Interviewer: The target is a cytochrome c from Rhodocyclales: MKKKLAHLALAAVLAGSAFTASGAVDEDFMRNVEDTFKSADSAIGLKDAKTATADARELEKMFKEVVDHYVKKGDAEEGVKLSEKSIALSTKIVTTVAANDFDSAAAASAELGRACKTCHNVYKQD

The starting binder is a nanobody, numbered sequentially rather than by an antibody scheme: QVQLVETGGGLVQPGGSLRLSCTASGFTDPIPFATWYRQAPGKQRELVAVILIDDDSTNYTDSVRGRFTISRDNTKNMVYLQMNSLKPEDTAVYYCNVNADDSWGQGTQVTVSS

Here is the predicted structure of the unmutated complex.
């Protein structure tokens, strides 16, 4: 007598939300960039090194996604250059805050604000 | 004053490989990223590849993804572009840039011709 063994494979697919960092560059993303910049700029003015550093690190990540957006678009050199400049300025905020040089951090933040405005305008031309 | 020197260009057959090097000097601040650009005759300069120095994350334009690899050597202040499976469309002068300033080297010519 051959008994058929029924294999019940209990595939418990734990739907752990793998939060994909898709980072689609849209209006909500750009608003979040602007809000994060305003937070960093305010923190620099208050000499809040912890907040300024955290926000500037977040800005670095956000502007990397903006670079990726314009790299994939393929004909947006202005957007690529502006987003690269924005990365460099965000990193300068991190390094100058670490050196307790809030005057230089404020100068970098002011330049970043101008680059953000210009980058936002290039984005809207899509 | 920032100075950039690109080397490693040349003439190569389609399907061939080249490795470009970029030497950067004159910096007083940490370099946050390194970027390769290229410019073909009569065309706009375009981005090729970016590396972020703090975590070595990379990004590439679609036309080179999977064929080109950007990398660096912390100990020598060097940035590289390994170019494999070269196509005639890759023919251009290649430039490196660090810290997104307007300092540019002379570039290095890459010519892919059968």
């Amino acid at each position: 007598m051959k008994k058929k063994l029924a294999h019940l494979a209990l595939a418990a697919v734990l739907a752990g939300s793998a939060f994909t960092a898709s980072g689609a560059v849209d209006e909500d993303f750009m608003r979040n960039v602007e809000d994060t910049f305003k937070s960093a700029d305010s923190a620099i003015g208050l000499k809040d090194a912890k907040t300024a550093t955290a926000d500037a690190r977040e800005l670095e990540k956000m502007f990397k996604e903006v670079v990726d957006h314009y790299v994939k678009k393929g004909d947006a050199e202005e957007g690529v250059k502006l987003s690269e400049k924005s990365i460099a300025l965000s990193t300068k905020i991190v390094t100058t805050v670490a050196a307790n040089d809030f005057d230089s951090a404020a100068a970098a933040s002011a330049e970043l604000g101008r680059a953000c405005k210009t980058c936002h305008n290039v984005y809207k031309q899509d | 004053q920032v100075q950039l020197v690109e080397t490693g260009g040349g003439l190569v057959q389609p399907g061939g490989s080249l490795r470009l090097s970029c030497t950067a000097s004159g910096f007083t601040d940490p370099i946050p990223f390194a970027t390769w650009y290229r410019q073909a005759p009569g065309k706009q300069r375009e981005l090729v590849a970016v590396i972020l120095i703090d975590d070595d994350s990379t990004n590439y334009t679609d036309s080179v993804r999977g064929r080109f690899t950007i990398s660096r050597d912390n100990t020598k202040n060097m940035v590289y572009l390994q170019m494999n499976s070269l196509k005639p469309e890759d023919t251009a002068v290649y430039y490196c840039n660090v810290n997104a300033d307007d300092s540019w080297g002379q570039g290095t010519q890459v010519t892919v011709s059968s």

How does it sit?

Designer: It has no reliable placement on the target. Every structure and outcome here comes from computation, not experiment.

Interviewer: What would you anticipate from F33W+L52E+N59L?

Designer: A predicted decline. The CDR1 ring grows, while CDR2 gains an acid and trades an amide for leucine. With no settled pose before or after, contacts can't explain it.

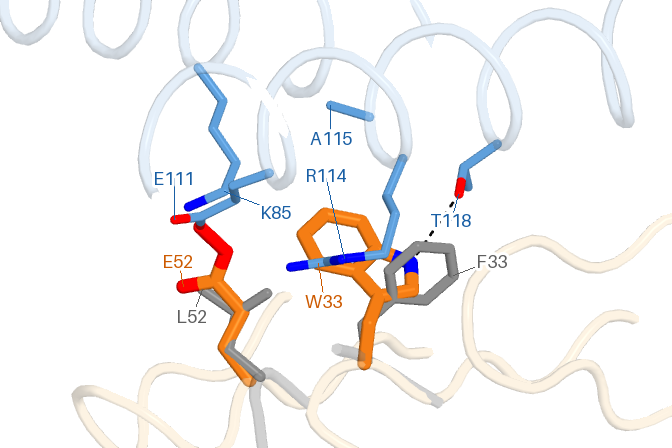
F33W+L52E with target K85, E111 and R114, the old binder laid onto the new pose; old side chains are gray, new ones orange and target residues blue. Throughout, dashed lines are the polar contacts of just the one model drawn; the text goes by what most predictions agree on, which may be fewer bonds.

Interviewer: Verdict on T35V?

Designer: Detrimental, by prediction. Valine keeps threonine's shape in CDR1 but lacks its hydroxyl. That group may matter, though the placement remains uncertain.

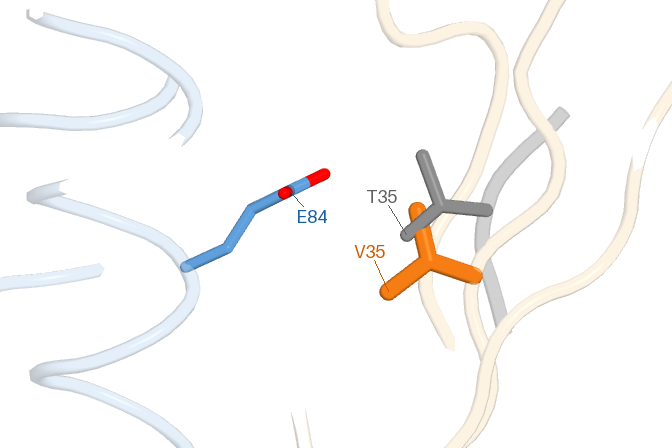
T35V with target E84.

Interviewer: Suppose we introduce P32W+F33L+N99H?

Designer: Modelled binding weakens. CDR1 gains a bulky ring and loses its neighbouring one, and CDR3 acquires histidine. No dependable pose emerges, and I can't separate the three effects.

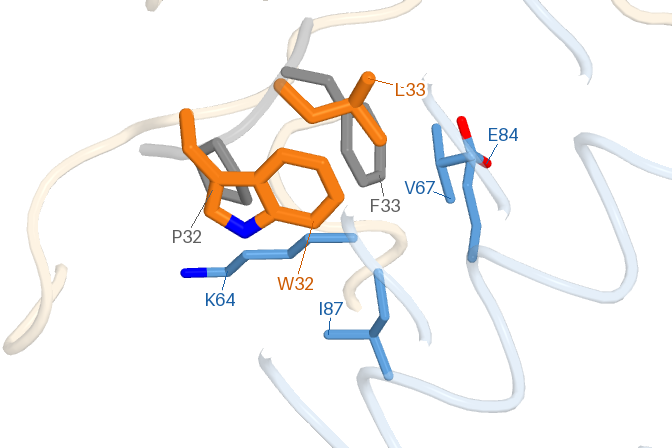
P32W+F33L with target K64, V67, E84 and I87, the old binder laid onto the new pose.

Interviewer: Where does L52E alone stand?

Designer: Behind the working design, still the starting sequence, in predicted binding. A carboxylate may be a poor substitute for this hydrophobic CDR2 side chain, but I have no trustworthy contacts to check.

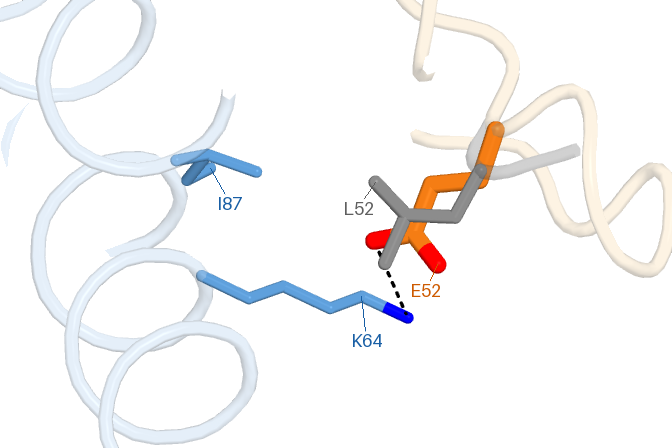
L52E with target K64 and I87.

Interviewer: Does L52A improve affinity?

Designer: No, computed affinity drops, again without a clear pose. Alanine adds no charge, so perhaps losing leucine's nonpolar surface hurts in both cases.

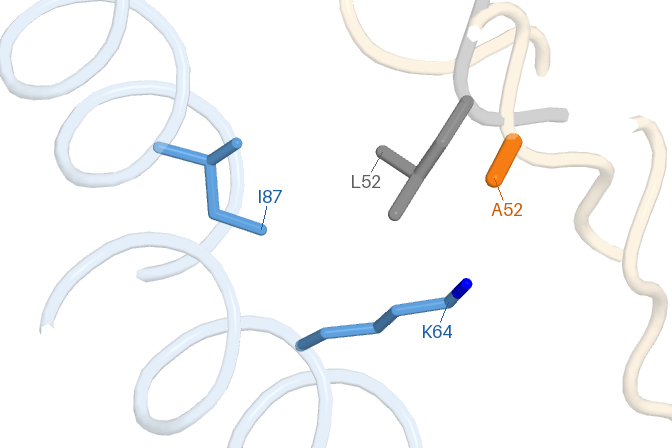
L52A with target K64 and I87.

Interviewer: What do you expect from L52S+D54Q+N99K?

Designer: A decline in modelled binding. CDR2 loses the leucine and an acid, while CDR3 gains a positive charge. The placement stays unresolved, and any of them could be responsible.

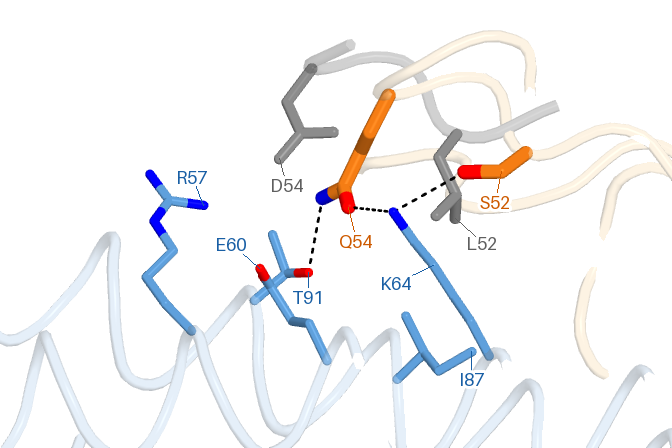
L52S+D54Q with target E60, K64 and I87.

Interviewer: Your verdict on N99M?

Designer: Predicted to be neutral. Replacing this CDR3 amide with a flexible, nonpolar chain doesn't settle the binder, so we keep the starting sequence.

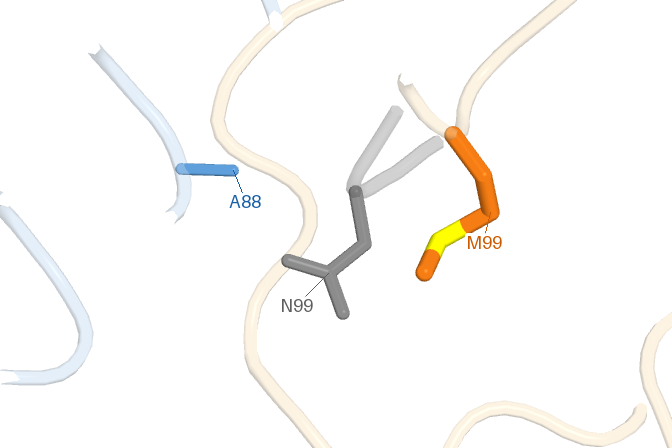
N99M with target A88.

Interviewer: What happens with T35Y+S57D+N99I?

Designer: Binding is expected to weaken. Position 35 becomes much larger, CDR2 more acidic and CDR3 more hydrophobic. There is still no reliable interface to explain why.

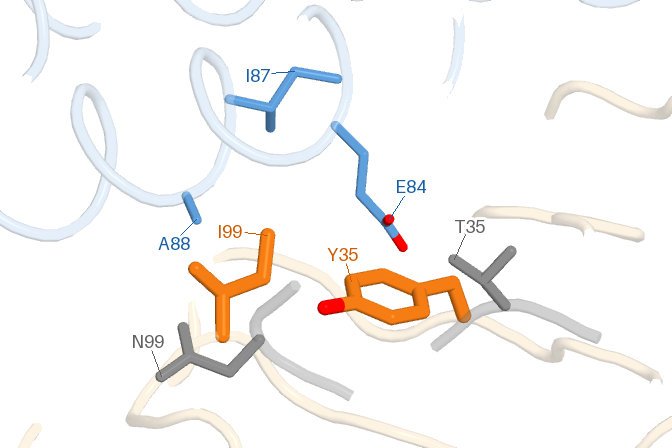
T35Y+N99I with target E84, I87 and A88.

Interviewer: Where does D29Y+D54E+N59K land?

Designer: Behind the working design, according to the prediction. CDR1 swaps an acid for a ring, and CDR2 gets a longer acid and a lysine. The pose remains too uncertain to assign a cause.

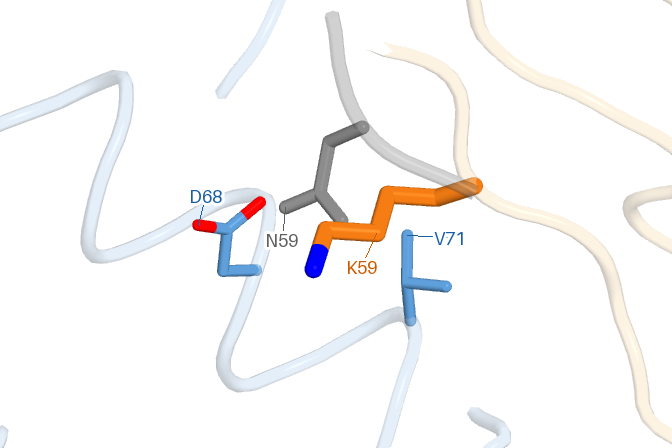
N59K with target D68 and V71.

Interviewer: Does L52Y+D55T+D56G raise affinity?

Designer: Yes, predicted affinity improves, and this becomes the working design. The binder now has a credible pose on the target's helices. In CDR2, Y52 rests against target K64 and hydrogen-bonds to target D68. Tyrosine suits such a spot, offering a ring for lysine's hydrocarbon stem and a hydroxyl for the acid. T55 and G56 make no lasting contact, but removing two negative charges or loosening the loop could also help, so this round can't credit tyrosine alone.

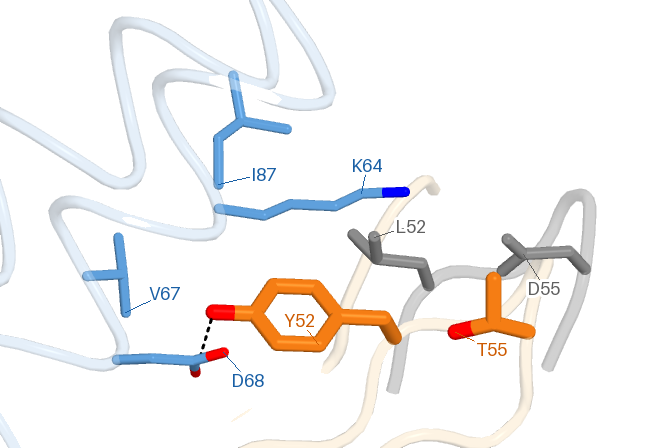
L52Y+D55T with target K64, V67, D68 and I87.

Interviewer: What would you anticipate from D54F?

Designer: A steep predicted decline. Binder D54 forms a salt bridge with target K64. Phenylalanine can't pair with that charge, and the pose becomes unreliable again. I infer that the bridge helps anchor CDR2, though the ring's bulk may also hurt.

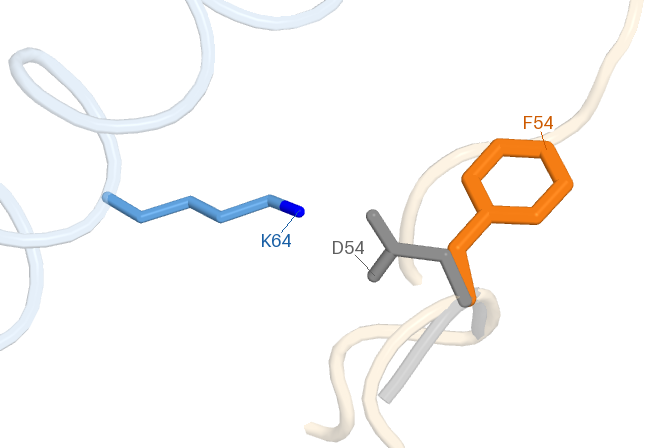
D54F with target K64, the variant laid onto the earlier design's pose.

Interviewer: And the verdict on T35S?

Designer: Strongly beneficial in the prediction, so it carries forward. Both threonine and serine hydrogen-bond to target E84, and the contact changes lie elsewhere. Binder D29 now touches target K92, binder V50 meets target V67, and framework Y37 shifts from target E77 to E84. Binder D102 loses its salt bridge with target K81. Dropping a methyl while keeping the hydroxyl may let the binder seat better. A preference for a small hydroxyl side chain would also fit the earlier valine and tyrosine results.

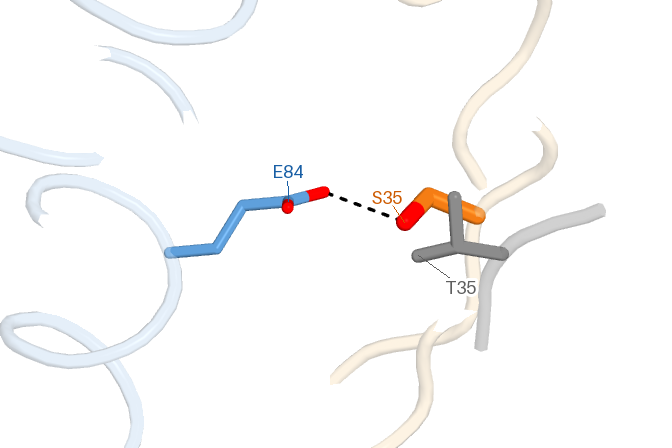
T35S with target E84.

Interviewer: Suppose F33V goes in next?

Designer: Modelled binding improves, and we keep it. Valine lies against target E84, as phenylalanine did. Binder Y52 gains contact with target V67 and I87, and Y37 returns from target E84 to E77. Two hydrogen bonds go, from binder T61 to the target's V71 backbone and from binder N97 to target E84. The smaller side chain may let CDR2 settle onto the hydrophobic patch. Leucine here appeared only alongside other mutations in an unsettled binder, so it says little about size.

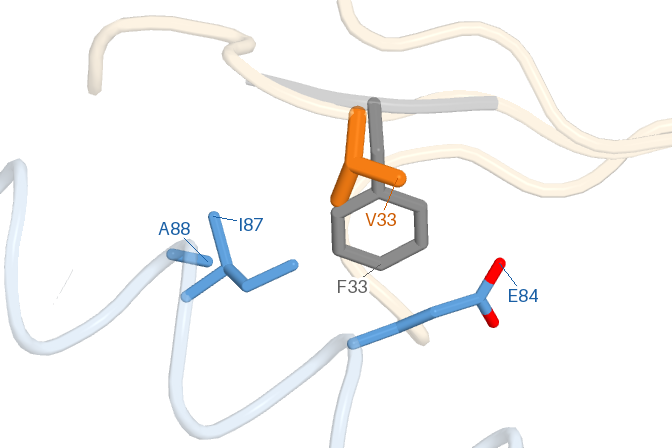
F33V with target E84, I87 and A88.

Interviewer: Where does P32A+A34V+T58A stand?

Designer: Ahead in predicted binding, making it the new working design. In CDR1, P32 touched target I87, A88 and T91, whereas alanine keeps only T91. Positions 34 and 58 have no persistent target contact before or after. Binder D101 loses a backbone hydrogen bond to target K81, and binder W104 no longer rests on that lysine. These losses don't explain the gain. Loop shape or internal packing might, but no single mutation can take the credit.

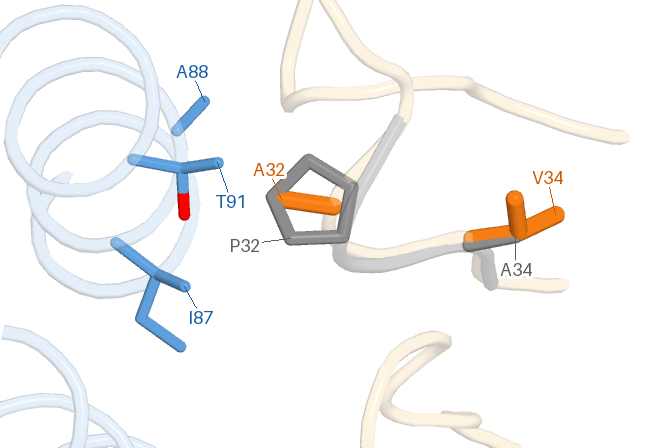
P32A+A34V with target I87, A88 and T91.

Interviewer: Does D101P improve affinity?

Designer: No, computed affinity is about steady, so it isn't kept. This CDR3 aspartate only grazes target K81, and proline makes no regular contact. Binder N97 and N99 gain hydrogen bonds to that lysine, and binder V33 reaches target I87. Meanwhile binder P30, A32 and N99 lose their packing against target T95, T91 and A88, respectively. The changes may roughly cancel.

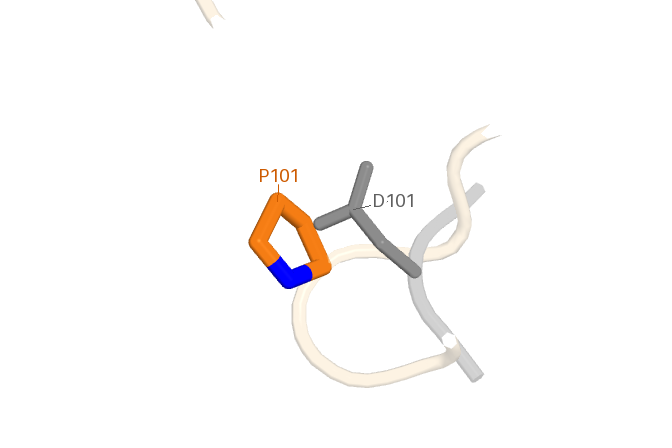
D101P, with no target residue close enough to be drawn.

Interviewer: What would you expect from Y52A?

Designer: A large predicted decline. Binder Y52 nestles against target K64, V67, D68 and I87, and hydrogen-bonds to D68 and the K64 backbone. Alanine holds none of these contacts. This single mutation points to tyrosine as a central anchor, and agrees with the earlier setback from shrinking leucine.

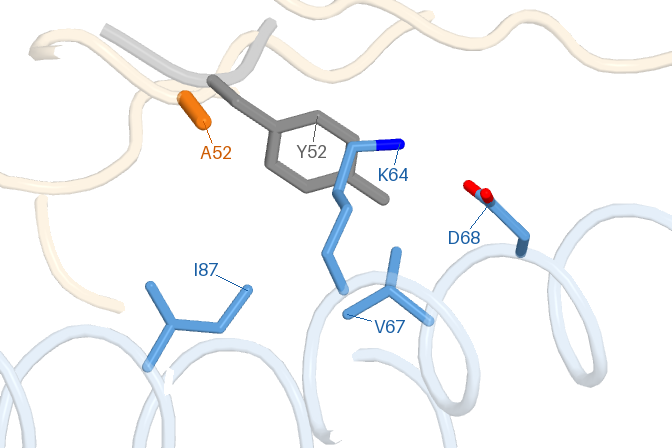
Y52A with target K64, V67, D68 and I87.

Interviewer: Which design comes out best overall?

Designer: The one carrying P32A+F33V+A34V+T35S+L52Y+D55T+D56G+T58A, with a confidently modelled interface and far better predicted binding than the start: QVQLVETGGGLVQPGGSLRLSCTASGFTDPIAVVSWYRQAPGKQRELVAVIYIDTGSANYTDSVRGRFTISRDNTKNMVYLQMNSLKPEDTAVYYCNVNADDSWGQGTQVTVSS

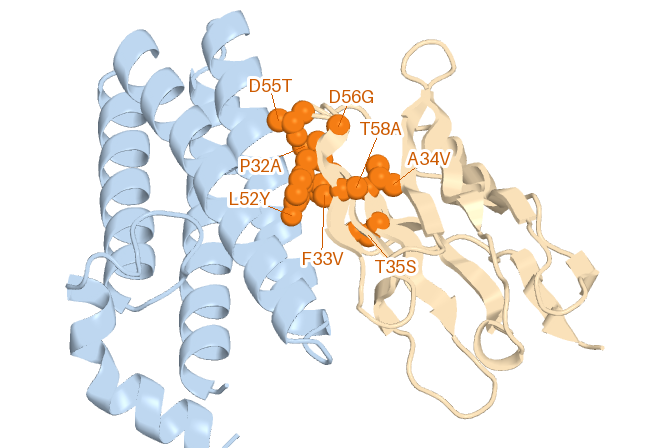
The final complex, target pale blue and binder pale orange, with side chains that differ from the start as orange spheres.

Interviewer: So what does this target want from a binder?

Designer: The predictions favor covering a helical face where hydrophobic residues lie among charged ones. In CDR2, that means tyrosine at 52, spanning target K64, V67, D68 and I87, and aspartate at 54 to pair with K64, even with the target's like-charged E60 nearby. In CDR1, they favor compact residues facing target E84: serine at 35 for the hydrogen bond and valine at 33 for packing.

Supporting contacts are less well tested. Binder D29 forms a salt bridge with target K92, and binder N59 hydrogen-bonds to target D68. Binder L47 and V50 cover target V71, V80 and V67, while binder A100 lies against target K81, E84 and K85.

The predictions argue against shrinking position 52 or making it acidic, replacing the acid at 54 with a hydrophobic ring, removing the hydroxyl at 35, or keeping a bulky ring at 33.